Side-chain replacements in a minibinder against a GCN5-related N-acetyltransferase

The target is a GCN5-related N-acetyltransferase from Betaproteobacteria.

Target sequence: MILIKSWQDAQREAYPIRKLVFIEEQGVPEEMELDVFDPLAQHALAYLDSQCIGTARLLAPSRTTGRIGRMAVLPQYRKQGHGGRLLRALLEQGQSKGITQFELHAQLSAIPFYEQLGFIAQGATYDEAGIAHRDMILSI

Starting binder sequence: MLSKEERRALERIAKKFGAYEEEGLKRFIAYLEREGMLTEDTKLFVIQKYVLPLERQGRRLSRIRRQ

Predicted structure:
């Protein structure tokens, strides 16, 4: 089950997952993981048996553009389709509000995952938080 | 859409918090959230007026320091 919530309602369940995945597992500094966009964004939460097991974020910097970020699934629930369900829920939410272009910064290893959902990698590889990334865009 | 009066009121509050730098912007957004003022129109206004400009400044500074 996927729910979309404000940061105020999502934070208690989303932040522990982001801390485990980004801060503890990937070594992202906490001050880089928490940012001013969280209270301004919509947050998707994936549940299994009443447990939140994954999260993702949609920020709308304009009426027609969306930024997907903070995609995280607990290690034991990965490769079971939850990431795709989170992403599709945010795409549907954004489309319902008029968003026609979505963008994200993909770790190189995640590019095939986003390609299956129609994102296209663009531009050069760059380092972000010590991990190689590329921009990816989906236009509808 | 936000009226001119609403935009000016938000700008006055933003100035009080010093929303032109990151810590002030965090406090400004936290205040708006506590007061129930983060409507969709207000979120868009805050993103475009205060958040994106700071993000662009950071990118320009970062690129200047890269060799």

Every structure here, and every gain, loss or lack of change in binding, is a computed estimate rather than a measurement.

What does E33W/Q48M do to the predicted binding of the starting binder, which serves as the parent until a variant improves on it?

Result: It greatly impairs predicted binding, and the variant has no reliable pose. In the parent, binder E33 on helix 2 only grazes target W7, Q8 and P39, while Q48 on helix 3 hydrogen-bonds to the backbone of target P61. Methionine cannot replace that bond, and tryptophan may be too bulky, but the two effects cannot be separated.

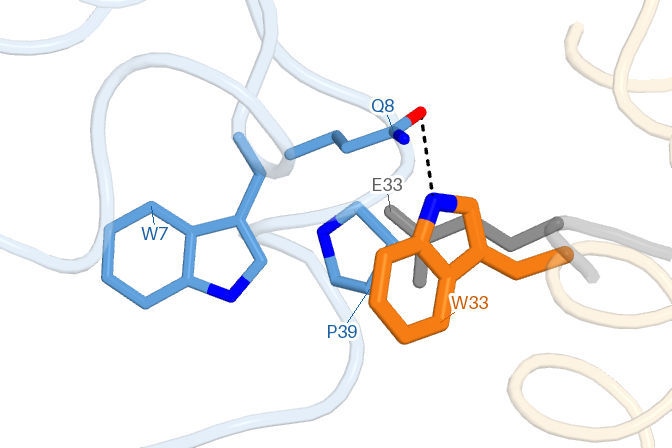
E33W near target W7, Q8 and P39, with the old side chain gray, the new one orange and target residues blue. The close-ups each come from a single predicted structure, whose polar contacts are dashed; a bond that most other predictions lack is treated as absent in the text.

What is the net effect when the parent is altered to give V51E?

Result: A large loss in predicted binding, with no dependable placement on the target. Binder V51, on helix 3, rests against target V36 and F37. Glutamate would put a charge against these nonpolar side chains, probably giving up water without finding a partner.

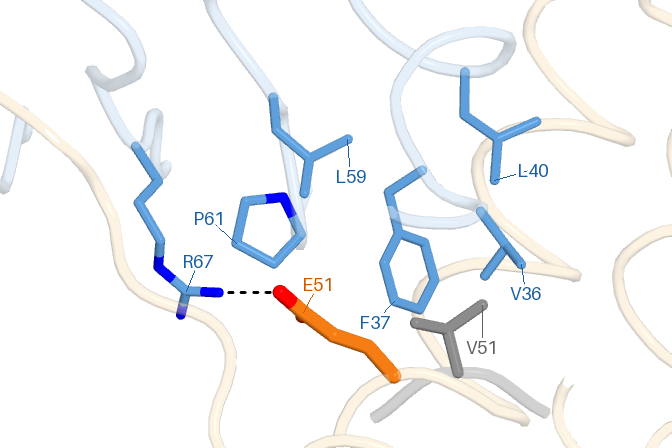
V51E among target V36, F37, L40, L59, P61 and R67.

What would you expect V46P/Q48L to do to binding strength, if anything?

Result: It is predicted to weaken binding greatly, leaving the pose uncertain. Binder V46 lies against target L40. Proline has no backbone NH to donate and may disrupt helix 3, while leucine removes the hydrogen bond from Q48 to target P61. Either could be responsible.

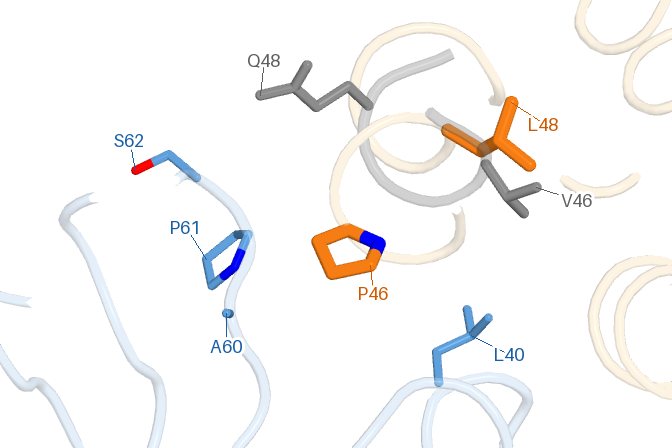
V46P/Q48L laid onto the parent's pose, beside target L40, A60, P61 and S62.

Does L25G/E55L weaken or strengthen binding to the target?

Result: It sharply weakens predicted binding, and no convincing complex emerges. Binder L25 on helix 2 touches target V36, and E55 on helix 3 forms a salt bridge with target R67. Glycine removes the packing side chain and tends to loosen helices, while leucine removes the charge. This pair does not show how much each matters.

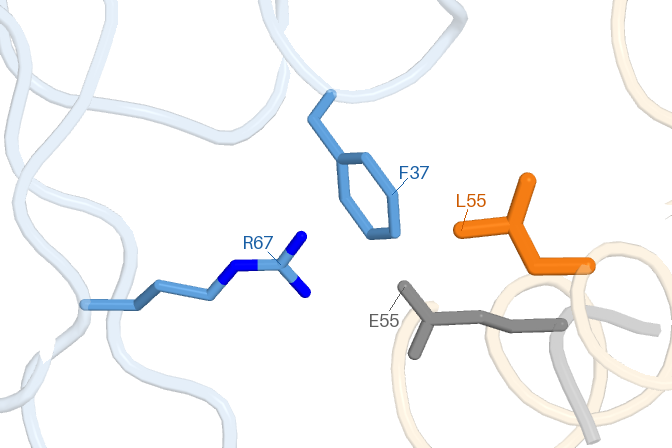
E55L beside target F37 and R67.

How does L44D affect binding?

Result: It severely impairs predicted binding, with no trustworthy pose. Binder L44, on helix 3, leans on the target loop at S62 and R63. A nearby arginine might seem to invite aspartate, but this short, charged side chain probably cannot replace the packing surface of leucine.

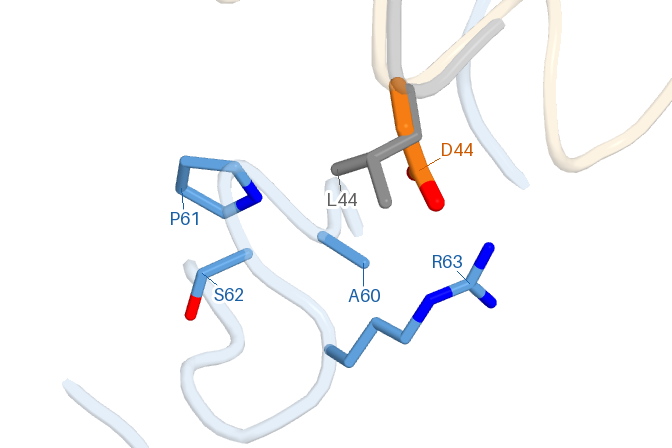
L44D beside target A60, P61, S62 and R63.

What is the net effect of giving the parent K43D/E55Q?

Result: A large predicted loss, and the binder is no longer placed reliably. Binder K43, on helix 3, packs against target L40, presumably through its long hydrocarbon stem, which aspartate lacks. Glutamine keeps roughly the shape of E55 but not the charge that pairs with target R67. Both may contribute.

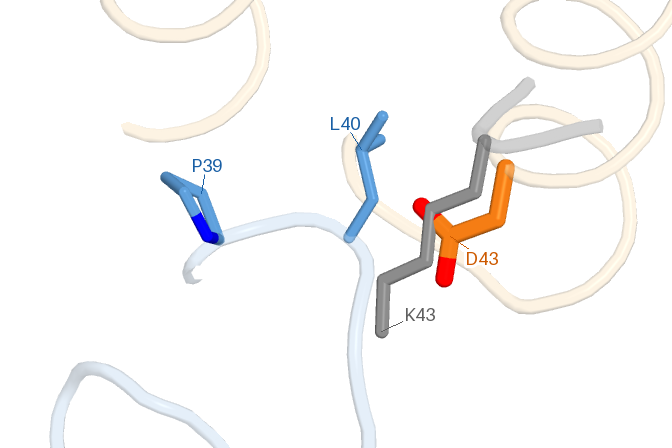
K43D beside target P39 and L40.

What, if anything, would you expect from L52Q?

Result: Much weaker predicted binding, without a settled pose. Binder L52, on helix 3, sits against the ring of target P61. Glutamine is similar in size but ends in a polar amide, which suggests that this contact needs a nonpolar surface.

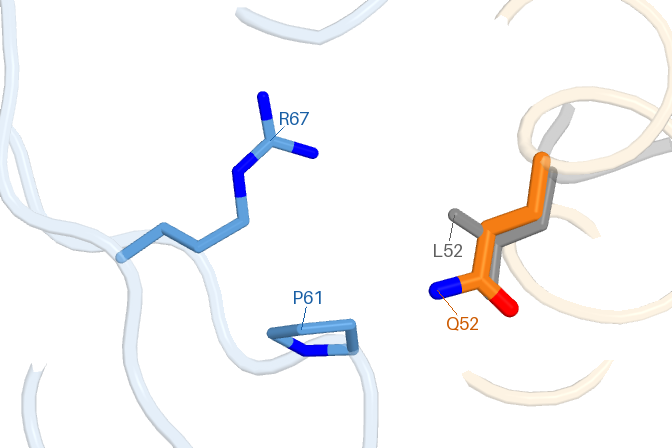
L52Q near target P61 and R67.

Does E55T strengthen or weaken binding?

Result: It greatly weakens predicted binding, and the pose becomes unreliable. Threonine is short and neutral, so it cannot reproduce the salt bridge from binder E55 to target R67. As the only replacement here, it shows that position 55 matters in its own right.

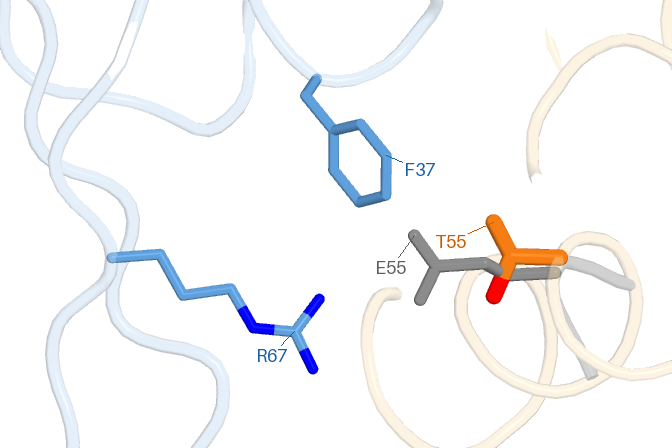
E55T beside target F37 and R67.

What does E55L alone do to binding?

Result: It badly impairs predicted binding, again with no dependable pose. Leucine suits a helix better than threonine does, yet also fails, which points to the lost charge pairing with target R67. This replacement could by itself account for the earlier L25G/E55L outcome.

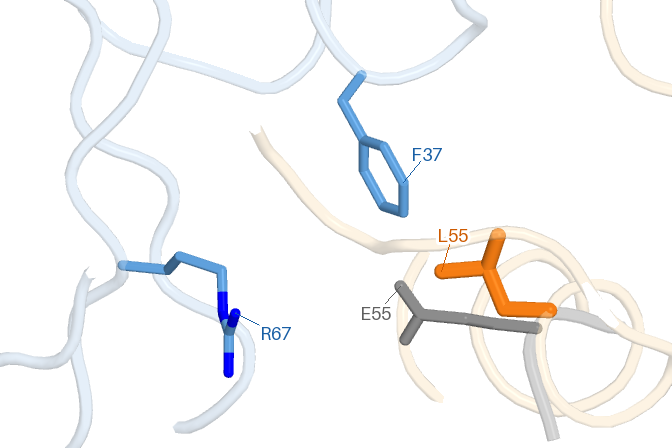
The single replacement E55L near target F37 and R67.

What is the net effect of altering the parent to E33Y?

Result: Essentially no change in predicted binding, so the parent stays. Where binder E33 only brushes the target, tyrosine packs against target Q8 and P39 and hydrogen-bonds to the Q8 backbone. An aromatic ring evidently fits, but added contacts do not guarantee a gain.

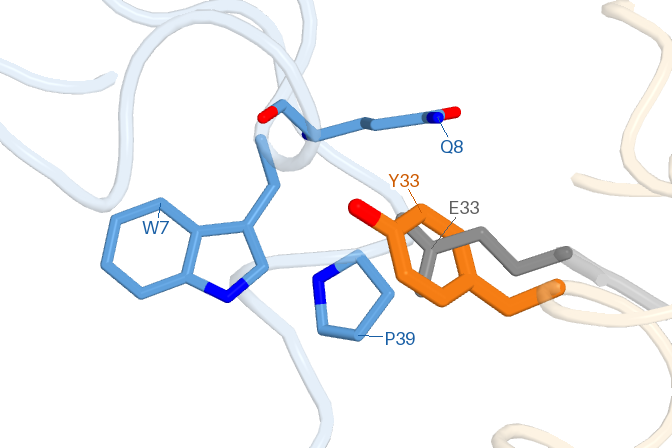
E33Y beside target W7, Q8 and P39.

What would you expect L25F/K43I to do to binding strength?

Result: Predicted binding falls steeply, and no credible pose remains. In the parent, binder L25 meets target V36 and K43 meets target L40. Both new side chains are hydrophobic, but a rigid ring and a shorter, branched chain may fit these contacts poorly. Neither can be singled out.

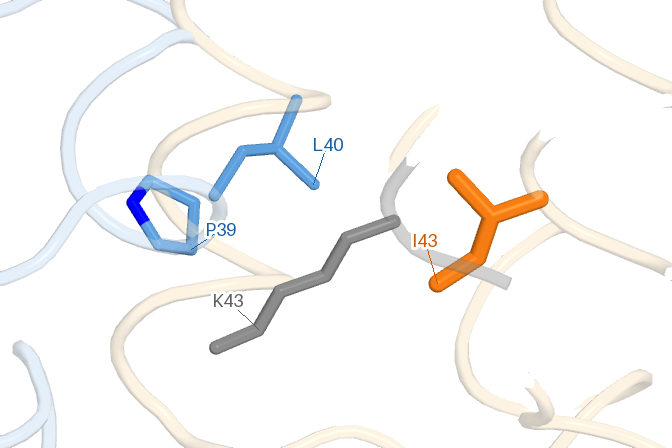
K43I laid onto the parent's pose, beside target P39 and L40.

Does E33N weaken or strengthen binding to the target?

Result: It strengthens predicted binding, and this variant becomes the parent. Binder E33 grazes target W7, Q8 and P39, whereas N33 grazes only Q8, so the contacts do not explain the gain. Removing a charge may help, although neutral tyrosine brings no such benefit.

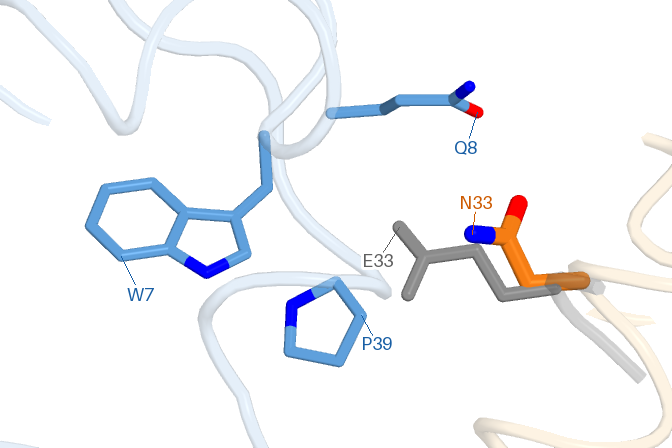
E33N beside target W7, Q8 and P39.

What does K26F/S62Y do to the binding of this new parent?

Result: It enhances predicted binding, and both replacements are carried forward with E33N. On binder helix 2, K26 touches target V36, while F26 covers both D35 and V36. In the binder's tail loop, S62 hydrogen-bonds to the backbone of target M32, and Y62 trades that bond for packing against target E31, M32 and D35. The pose shifts, and binder L61 gains a backbone-to-backbone hydrogen bond with target V36. The two rings plausibly help by covering more surface, but neither can be credited alone.

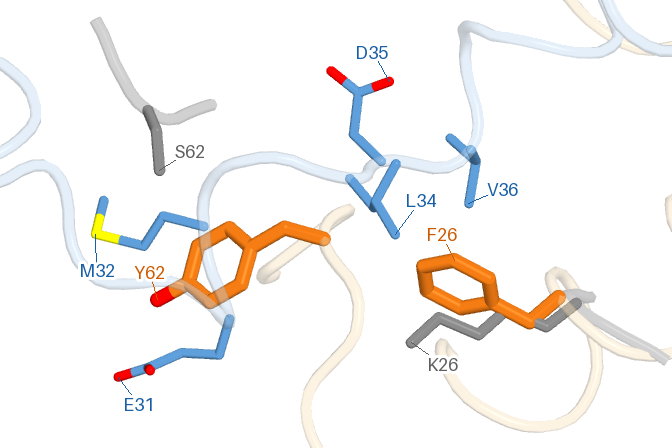
K26F/S62Y with the old binder laid onto the new pose, beside target E31, M32, L34, D35 and V36.

What is the net effect when the parent acquires I29R/L38Q?

Result: A large loss in predicted binding, with no reliable pose. Binder I29, on helix 2, nestles against target V36, P39 and L40, while L38, in a loop, only skims target P39 and L40. A long, charged arginine on that nonpolar patch is the likelier cause, though glutamine may also disturb the binder.

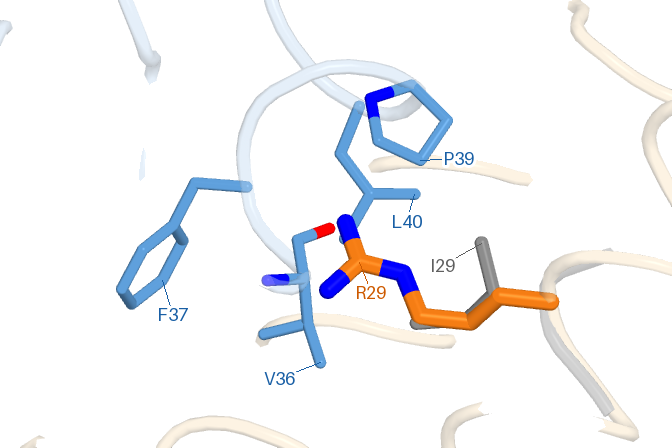
I29R laid onto the parent's pose, among target V36, F37, P39 and L40.

What would you expect N33M to do, if anything?

Result: It is predicted to strengthen binding, and the variant becomes the parent, keeping K26F/S62Y. Binder N33 scarcely reaches target Q8, whereas M33 packs against target W7, Q8 and P39. A flexible, nonpolar chain may follow this surface more comfortably than tyrosine's rigid ring, though tyrosine appears only in an earlier background.

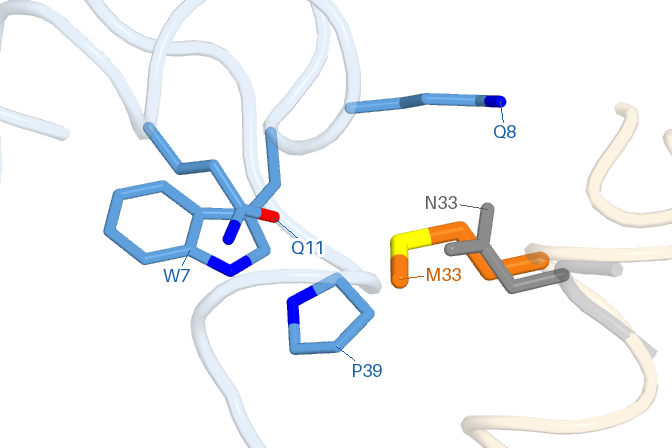
N33M beside target W7, Q8, Q11 and P39.

Does L61W strengthen or weaken binding?

Result: It weakens predicted binding, so the parent stays. Binder L61, in the tail loop, packs against target V36 and F37 and shares a backbone hydrogen bond with V36. Tryptophan keeps the packing, but the bond disappears, the pose shifts and binder Y62 loses contact with target D35. The larger ring probably pushes the loop out of position.

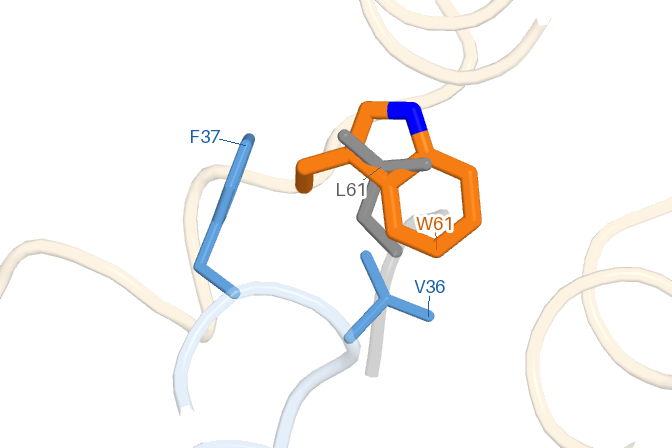
L61W beside target V36 and F37.

What does E55L do to binding in the present parent?

Result: It greatly impairs predicted binding. Binder L55 packs against target F37, but the salt bridge to target R67 is gone and binder L61 loses its own contact with F37. The new nonpolar contact apparently cannot make up for these losses, even with the improvements elsewhere.

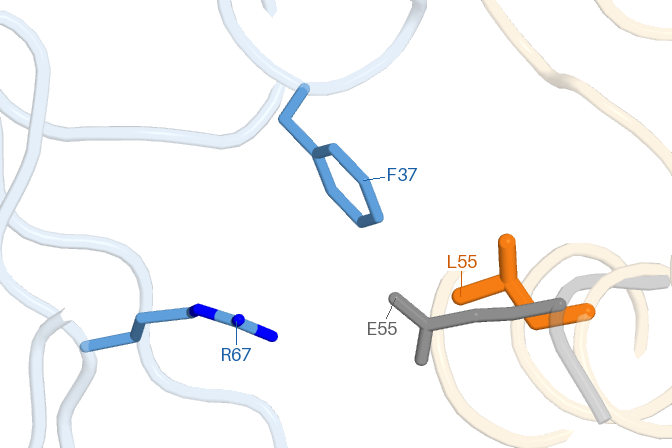
E55L in the present parent, beside target F37 and R67.

What is the net effect of altering the parent to L25W/E55Q?

Result: A large predicted loss, with no convincing pose. Tryptophan may crowd the place where binder L25 meets target V36, and glutamine gives up the salt bridge from E55 to target R67. The outcome matches every other loss of that charge, but the two replacements cannot be judged separately.

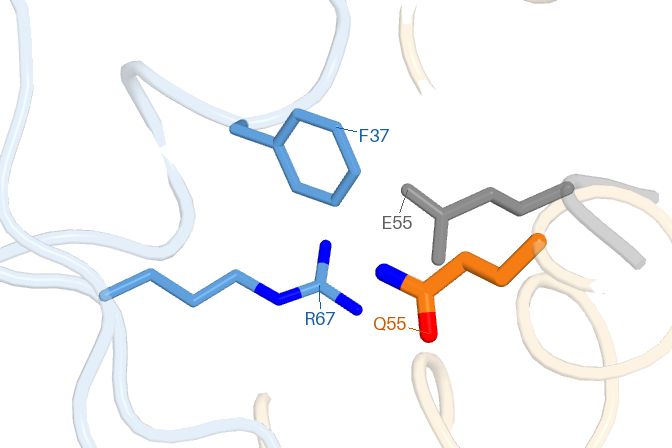
E55Q laid onto the parent's pose, beside target F37 and R67.

The best design overall is the starting binder with K26F/E33M/S62Y. It is predicted to bind far better than the start, and its interface is modelled with confidence.

Final binder sequence: MLSKEERRALERIAKKFGAYEEEGLFRFIAYLMREGMLTEDTKLFVIQKYVLPLERQGRRLYRIRRQ

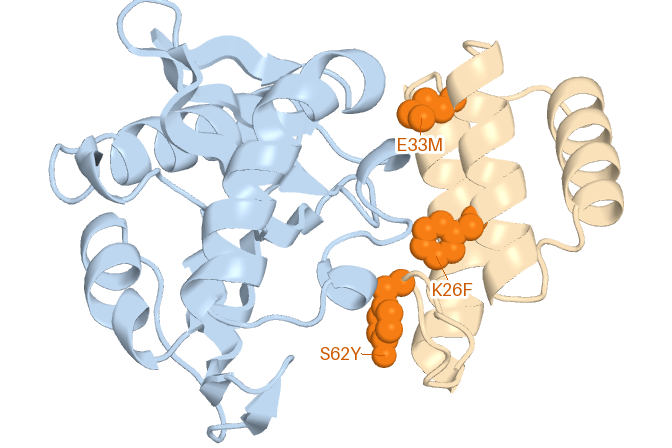
The final complex, with the target pale blue, the binder pale orange and the side chains that differ from the start as orange spheres.

The predictions favor a binder that covers target V36, F37, P39, L40, L59 and P61 with well-fitted nonpolar side chains. Binder L25, I29, L38, V46, I47, V51 and L52 provide this cover, and L44 extends it to target S62 and R63. The evidence is most direct at binder positions 44, 51 and 52, where single polar or charged replacements each cause a large predicted loss.

Among polar contacts, the clearest preference is for glutamate at binder position 55, facing target R67. Binder Q48, which hydrogen-bonds to the target P61 backbone, and K43, which lies on target L40 and finally also hydrogen-bonds to target Q42, are prudent to keep, although neither is changed alone. The final model adds an untested salt bridge from binder E40 to target K97.

Around this core, the predictions favor methionine at binder position 33 against target W7, Q8 and P39, and the aromatic pair F26 and Y62 along target E31, M32, D35 and V36. They prefer leucine to tryptophan at binder position 61, where it preserves the backbone bond to target V36. They argue against putting charge on the nonpolar patch, leaving target R67 without its acidic partner, and adding bulk where a side chain already fits.